Side-chain replacements in a nanobody against a PadR domain

The target was a bacterial transcription regulator PadR N-terminal domain-containing protein.

Target sequence: MRISPQTIAVLNALQKSSKGWTHGYELSKVTGLKSGTLYPILVRLHDEGWLEAKWEPSREQGRPPRHLYRITAAGSSESKEILQLGEAKRRTQRLAYER

Starting nanobody, numbered sequentially along the chain: QVQLQESGGGLVQAGGSLRLSCTVSGRTFSINGMGWFRQAAGKGREFVAAMRWGGTEAYHTDSVKGRFTISKDSAKNTMYLQMNSLKPEDTAVYYCAHDPGPGGEGPYGGFDNWGQGTQVTVSS

Co-folded model of the target and the binder:
């Protein structure tokens, strides 16, 4: 499969954000993914145009801004399609295996 | 990991200008953050400016807005900090820094890779 379970988890977390924008720290918490796994997924989603990023200013002096992430319209459409195809493939494999 | 090397520091009179350079080697990605921090003697390292490597989005801390401009030359893999209207309080070691993207909650956010620093001294 072209899209890993971890990537699906990240896409689902992005789609469920109540404000449309999500901190990277929150993505790690919700998905259970560490930076070593999460970072490459974010890179790929951004390169595909499925993810956008912006800075959020820090309230504390001398601290850098934080990354905010949001799924794009293209990313939302593609992730819904991927989930539907994934369900169809799993059902087909189950029927073949039960033979 | 990327490797970072700063240059362009020195001594300058108040009101003067300097341009710092940061040569970036290693693999970079469009979502990466690149930035400048500074550390005055006896103080912690503080954020100055950042930009996204794969675009034009930039952010400057309030104390340098209008005076400092972060920029890049992607063909040369080099980031710059143009510092104008320098003040004695800008005296510090300036560090180039790299943020691979996921962010963090520490005092330096997701910035986890650093150059060795370049001294900027602004005399009154």
């Amino acid at each position: 499969m072209r899209i890993s379970p971890q990537t699906i988890a990240v896409l689902n977390a992005l789609q469920k954000s109540s404000k449309g924008w999500t901190h990277g720290y929150e993505l790690s918490k919700v998905t259970g993914l560490k930076s070593g796994t999460l970072y490459p997924i974010l890179v790929r989603l951004h390169d595909e145009g499925w993810l956008e990023a912006k800075w959020e200013p820090s309230r504390e002096q001398g601290r850098p801004p934080r990354h905010l992430y949001r799924i794009t319209a293209a990313g939302s459409s593609e992730s819904k399609e991927i989930l539907q195809l994934g369900e169809a493939k799993r059902r087909t494999q189950r029927l073949a295996y039960e033979r | 990991q990327v490797q970072l090397q700063e240059s362009g520091g020195g001594l300058v009179q108040a009101g003067g200008s300097l341009r710092l350079s940061c040569t970036v080697s290693g693999r970079t990605f469009s979502i990466n953050g690149m930035g400048w921090f500074r550390q005055a003697a006896g103080k912690g390292r503080e954020f100055v400016a950042a930009m996204r490597w794969g675009g034009t989005e930039a952010y400057h801390t309030d104390s340098v807005k209008g005076r400092f401009t972060i920029s890049k030359d992607s063909a040369k893999n080099t980031m710059y900090l143009q510092m104008n209207s320098l003040k004695p309080e800008d005296t510090a070691v300036y560090y180039c820094a790299h943020d691979p993207g996921p962010g963090g909650e520490g005092p330096y956010g997701g910035f986890d890779n650093w150059g060795q620093g370049t001294q900027v001294t602004v005399s009154s």

All structures and binding outcomes here are computed predictions, with no affinity measurements behind them.

Mutant 1. With P102I applied in CDR3, predicted binding was enhanced. Pro102 had rested against target Tyr39. Ile102 kept that contact, reached target Leu38 and formed a backbone hydrogen bond with target Tyr25. Isoleucine offers a branched hydrophobic side chain and the backbone NH that proline lacks, and either may have helped. This mutant became the baseline.

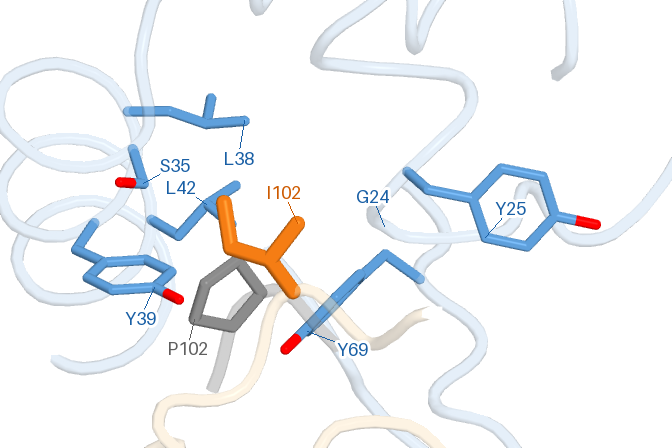
P102I near target Tyr25, Leu38 and Tyr39, with the old side chain gray, the new one orange and target residues blue. Only one of the repeated predictions is pictured each time, with dashes for its possible hydrogen bonds; the text counts only contacts that most of the models share.

Mutant 2. For G33A in CDR1, the prediction was binding essentially unchanged from the baseline. Gly33 had grazed target Trp55 and His67, whereas alanine packed against Trp55. The methyl group apparently fitted but added little, and Gly33 was retained.

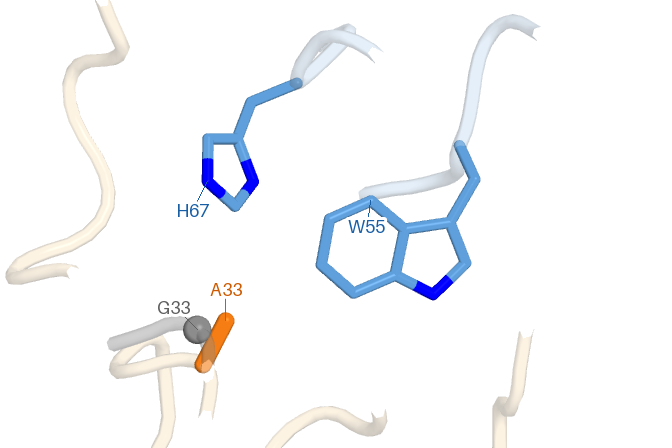
G33A beside target Trp55 and His67.

Mutant 3. Given Y59I in CDR2, the nanobody was predicted to bind better. Both side chains lay against target Trp55, Pro57 and Pro65, so the partners alone do not explain the gain. A compact aliphatic group may fit among these rings better than a phenol. Ile59 joined the baseline.

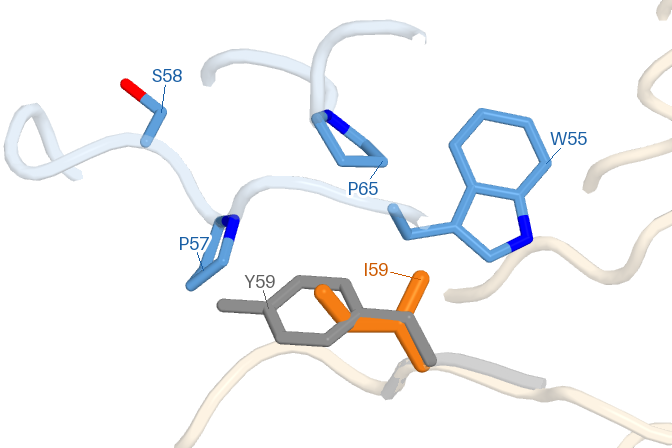
Y59I among target Trp55, Pro57 and Pro65.

Mutant 4. D99G in CDR3 appeared highly detrimental to predicted binding. Asp99 had packed against and hydrogen-bonded to target His67, while glycine made no lasting contact. Binder Arg52 also lost its bond to His67. New contacts elsewhere evidently could not offset this loss of polar partners, and Asp99 stayed.

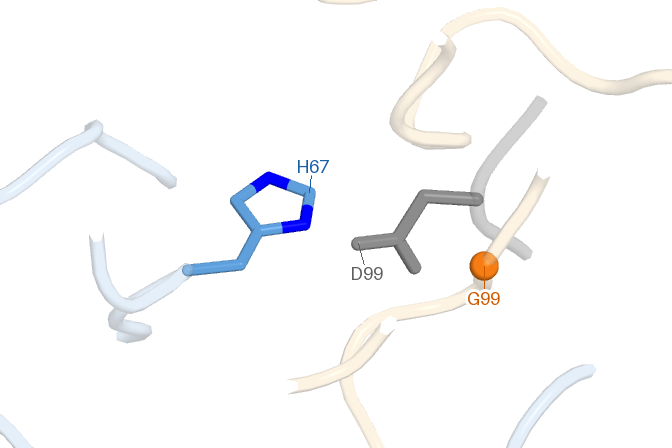
D99G beside target His67.

Mutant 5. Compared with the baseline, the nanobody carrying G109F in CDR3 showed little change in predicted affinity. Gly109 had only brushed target Pro64; phenylalanine lay against target Arg63, Pro64 and Arg66. The added contact brought no evident benefit, and the replacement was dropped.

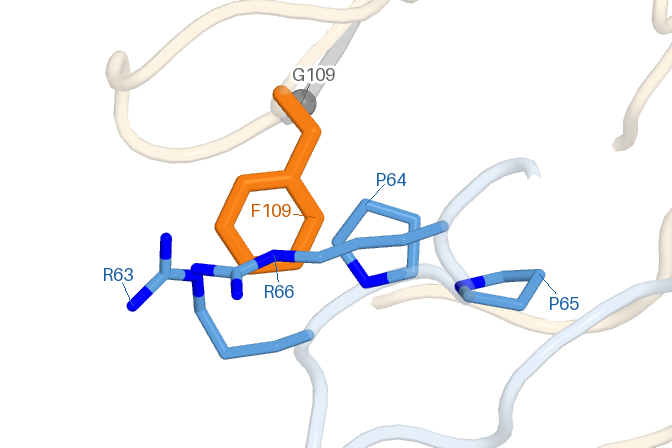
G109F near target Arg63, Pro64 and Arg66.

Mutant 6. Predicted binding after I59Y in CDR2 and E105D in CDR3 was worse than that of the baseline. Tyr59 met the same target residues as isoleucine. Glu105 had lightly touched target Tyr25 and Arg63, and the shorter aspartate grazed only Arg63. Undoing mutant 3 could account for the loss, leaving the effect of E105D unknown. Neither was kept.

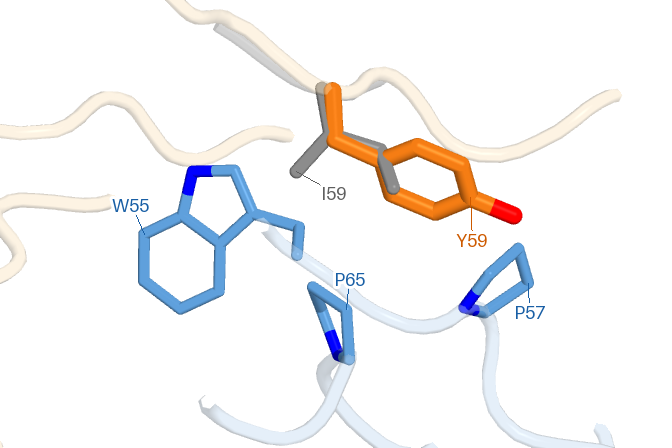
I59Y among target Trp55, Pro57 and Pro65.

Mutant 7. With E57M applied in CDR2, predicted binding was greatly reduced. Glu57 had lain along target strand residues Lys54 and Trp55 and hydrogen-bonded to the Trp55 backbone. Methionine, lacking the carboxylate, made only glancing contact with Trp55. The strand edge seemed to need a polar partner, and Glu57 remained.

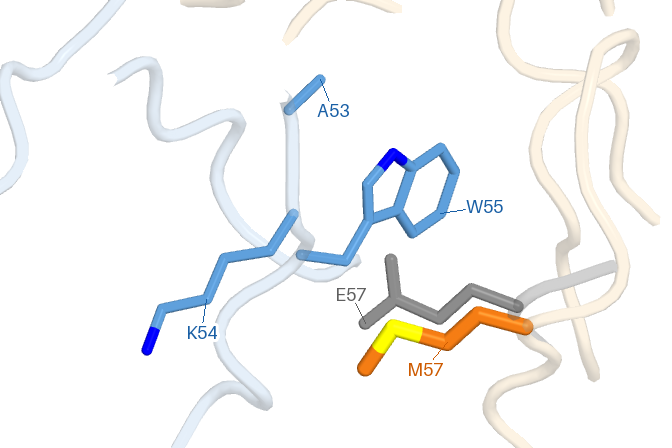
E57M beside target Lys54 and Trp55.

Mutant 8. For F29R with M34I, both in CDR1, predicted binding was greatly improved over the baseline. Phe29 had packed against target Tyr39 and Val43; Arg29 instead formed a salt bridge with Asp47 on that helix. Neither Met34 nor Ile34 held a target contact. The pose shifted, so that binder Ser30 lost its hydrogen bonds to target His46 and Asp47, while framework Thr61 bonded to target Gln61 and Gly62. The charge pair is a plausible contributor, but neither replacement was tested alone. Both entered the baseline.

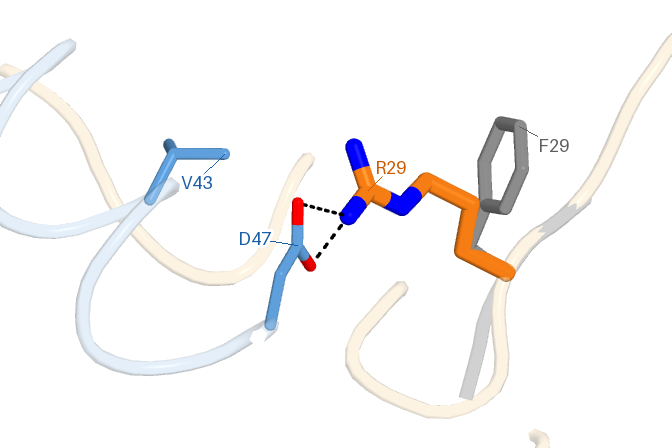
F29R near target Val43 and Asp47, with the old binder laid onto the new pose.

Mutant 9. Given G101L in CDR3, the nanobody was predicted to bind far worse. Gly101 had skimmed target Ala53, His67 and Tyr69. Leucine packed against target Val43, but binder Gly103 lost its backbone bond to His67 and binder Asp99 its packing there. The added bulk probably disturbed the seating of CDR3, and Gly101 was kept.

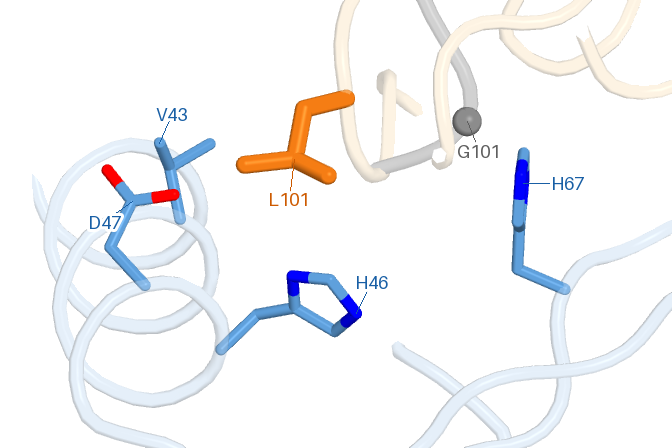
G101L near target Val43, His46, Asp47 and His67.

Mutant 10. G104S in CDR3 appeared strongly detrimental to predicted binding. Gly104 had hardly touched target Tyr39, and serine made no stable contact. Elsewhere, framework Thr61 lost its packing and Ser63 its hydrogen bonds with target Gln61. The local contacts do not explain so large an effect. The baseline stood.

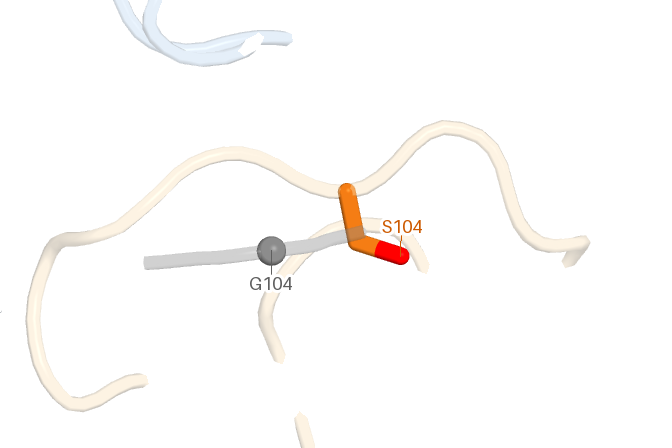
G104S, with the old binder laid onto the new pose and no target residue close enough to be drawn.

Mutant 11. Compared with the baseline, the nanobody carrying G104Y showed about the same predicted affinity. Tyrosine reached beyond the faint contact of glycine to pack against target Ser35 and Tyr39. It was not adopted, but its tolerance argues that the serine result reflected neither simple crowding nor a strict need for glycine.

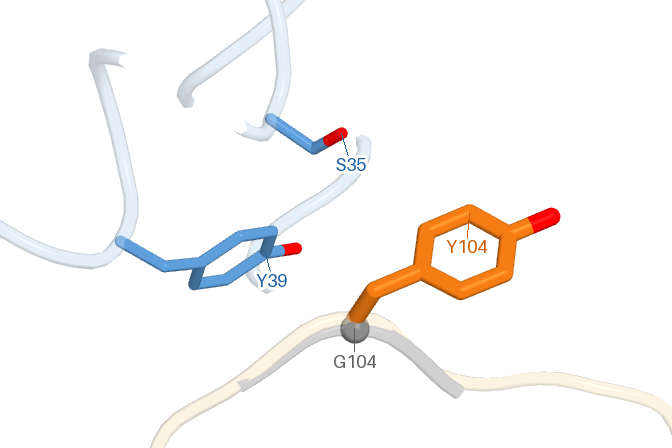
G104Y beside target Ser35 and Tyr39.

Mutant 12. Predicted binding after G101L and G104S together was worse than that of the baseline. Leu101 now packed against target Tyr39 and made a backbone bond to target Tyr69, while Ser104 again had no steady partner. Framework Thr61 lost its hold on target Gln61 and Gly62. The penalty was smaller than for either replacement alone, so their effects did not add. Both glycines stayed.

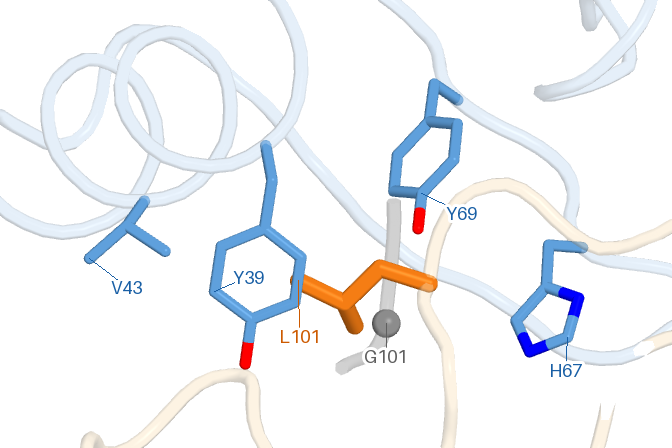
G101L near target Tyr39, Val43, His67 and Tyr69, with the old binder laid onto the new pose.

Mutant 13. With G103S applied in CDR3, predicted binding was reduced. The Gly103 backbone had hydrogen-bonded to target His67 and Tyr69. Serine bonded to the His67 backbone but lost Tyr69, and several framework contacts with target Gln61 and Gly62 disappeared. Glycine, which was retained, probably allowed a closer approach to the strand.

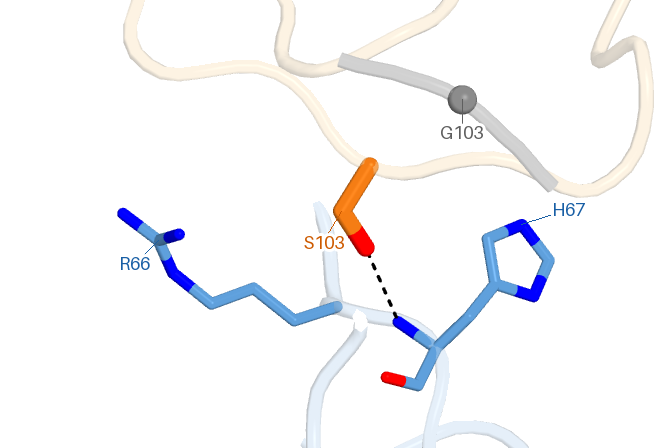
G103S near target Arg66 and His67, with the old binder laid onto the new pose.

Mutant 14. For D99E, the prediction was binding greatly weakened relative to the baseline. In the shifted pose, Asp99 packed against and hydrogen-bonded to both target Trp55 and His67. Glutamate kept only His67, and framework Thr61 lost its target contacts. With charge conserved, the extra methylene presumably misplaced the carboxylate. Asp99 remained.

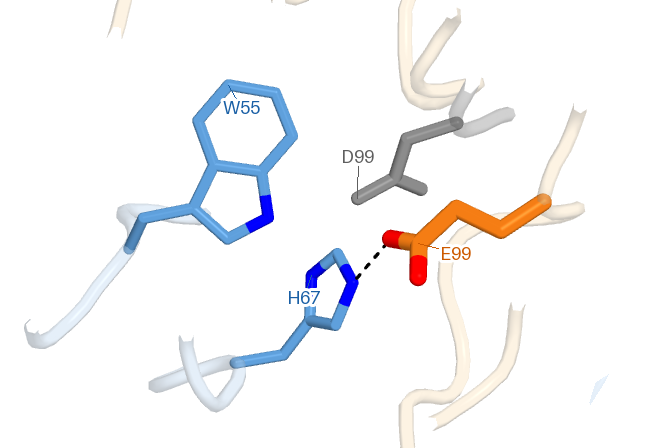
D99E beside target Trp55 and His67.

Mutant 15. Given G110P in CDR3, the nanobody was predicted to bind much as before. Proline packed against target His67, which glycine had only brushed, while binder Glu105 lost its packing there. One contact seemed to substitute for another, and the baseline was unchanged.

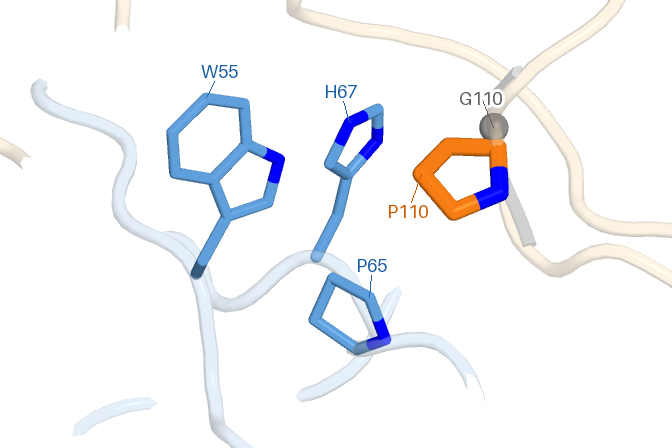
G110P near target Trp55, Pro65 and His67.

Mutant 16. I102K appeared detrimental to predicted binding. Ile102 now nestled among target Leu42, Val43, His46 and Tyr69. Lysine gave up these contacts for packing on target Tyr39 and a backbone bond to target His67. A charged side chain probably suited this largely hydrophobic patch poorly, and Ile102 was kept.

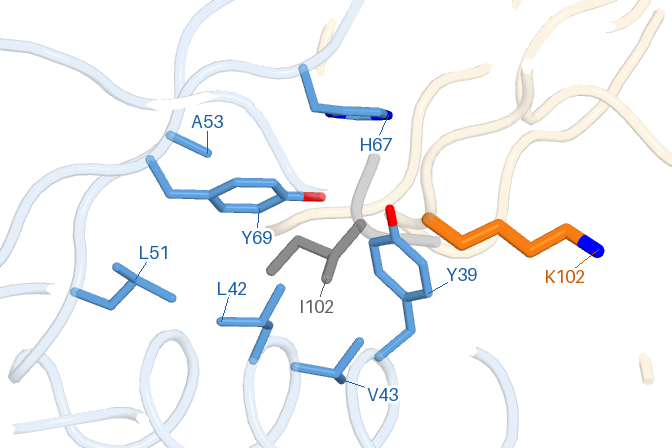
I102K near target Tyr39, Leu42, Val43, His67 and Tyr69.

Mutant 17. Compared with the baseline, the nanobody carrying I31P in CDR1 and G104S in CDR3 showed a large loss of predicted affinity. Pro31 packed against target His46 as isoleucine had, Ser104 found no stable contact, and binder Gly103 lost its bond to target His67. Because G104S alone was also very costly, the loss cannot be assigned to proline. Neither was retained.

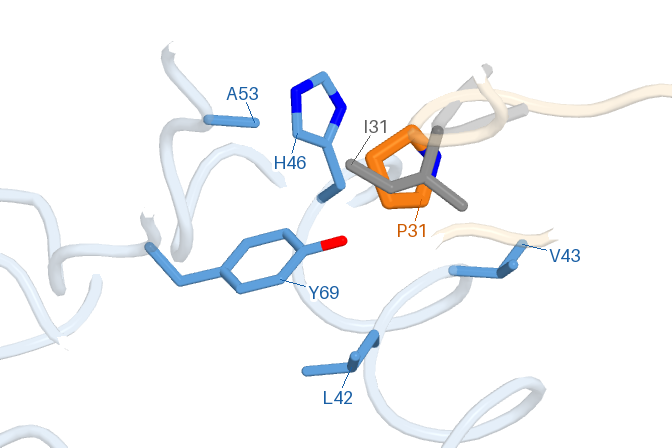
I31P near target Leu42, Val43 and His46, with the old binder laid onto the new pose.

Mutant 18. Predicted binding after I59Y alone was far worse than that of the baseline. Tyrosine kept target Pro57 and Pro65 but lost the Trp55 contact of isoleucine, and several framework contacts with target Gln61 and Gly62 lapsed. As in mutants 3 and 6, the smaller side chain seemed the better fit, and Ile59 stayed.

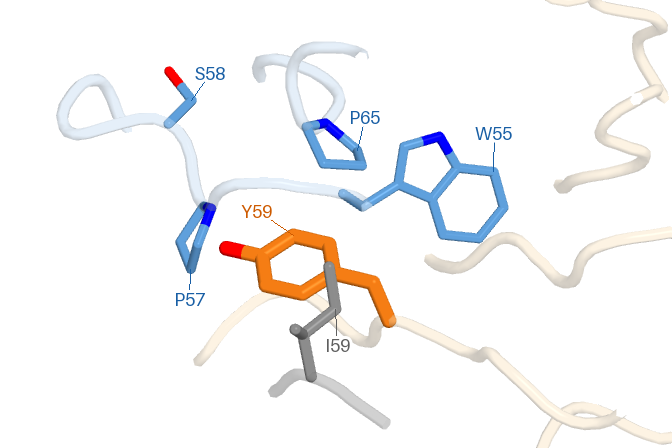
I59Y beside target Trp55, Pro57 and Pro65.

Mutant 19. With D99Y applied, predicted binding was sharply reduced. Tyrosine packed against target Trp55 and His67 but, unlike aspartate, hydrogen-bonded only to His67. Framework Phe37 also lost its contact with target Pro64. Together with the glycine and glutamate results, this suggested a need for a short, precisely placed carboxylate. The replacement was discarded.

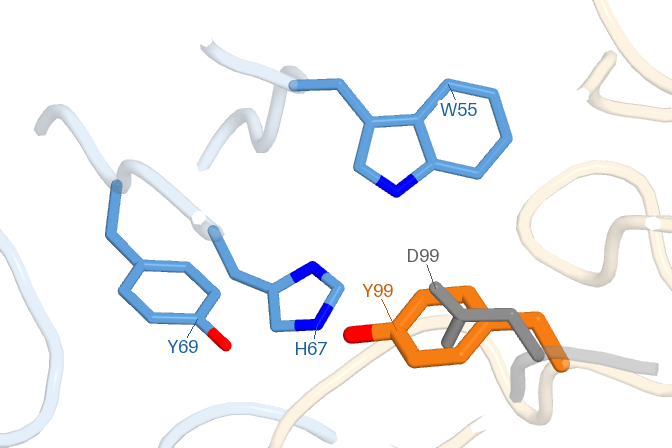
D99Y near target Trp55, His67 and Tyr69.

The best design overall was mutant 8, carrying F29R, M34I, Y59I and P102I. It was predicted to bind far better than the starting nanobody, with a confidently modelled interface.

Final sequence: QVQLQESGGGLVQAGGSLRLSCTVSGRTRSINGIGWFRQAAGKGREFVAAMRWGGTEAIHTDSVKGRFTISKDSAKNTMYLQMNSLKPEDTAVYYCAHDPGIGGEGPYGGFDNWGQGTQVTVSS

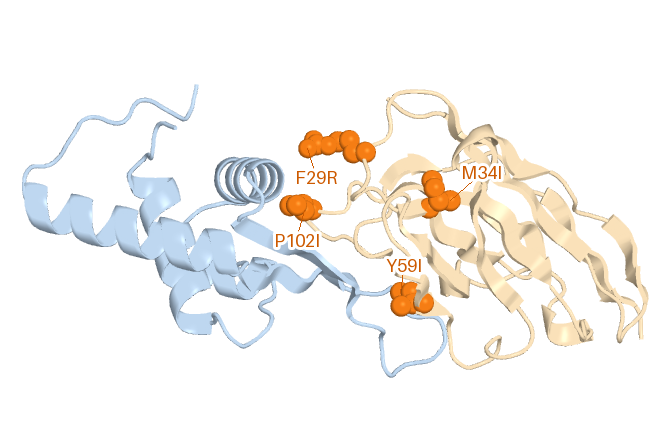
The final complex, with the target pale blue, the binder pale orange and side chains that differ from the start as orange spheres.

The predictions favor a binder that holds the target's helix, strands and loop together. At the helix, they favor hydrophobic Ile102 against target Leu42, Val43 and His46, and Arg29 opposite target Asp47, although that arginine was assessed only alongside Ile34. At the strands, they favor short, acidic Asp99 between target Trp55 and His67, polar Glu57 at the Trp55 backbone, and compact Ile59 against target Trp55, Pro57 and Pro65. Glycines at binder positions 101 and 103 appear to let CDR3 lie close, with Glu105 pairing with target Arg66.

The target loop from Gln61 to Pro65 is held by framework Phe37, Glu46, Phe47, Thr61, Asp62 and Ser63. These were never replaced, but many mutants with weaker predicted binding lost some of their contacts.

The predictions disfavor glycine, glutamate or tyrosine at binder position 99, methionine at 57, tyrosine at 59, leucine at 101, lysine at 102 and serine at 103 or 104. Extra packing at binder positions 33, 104, 109 and 110 was tolerated but brought no predicted gain.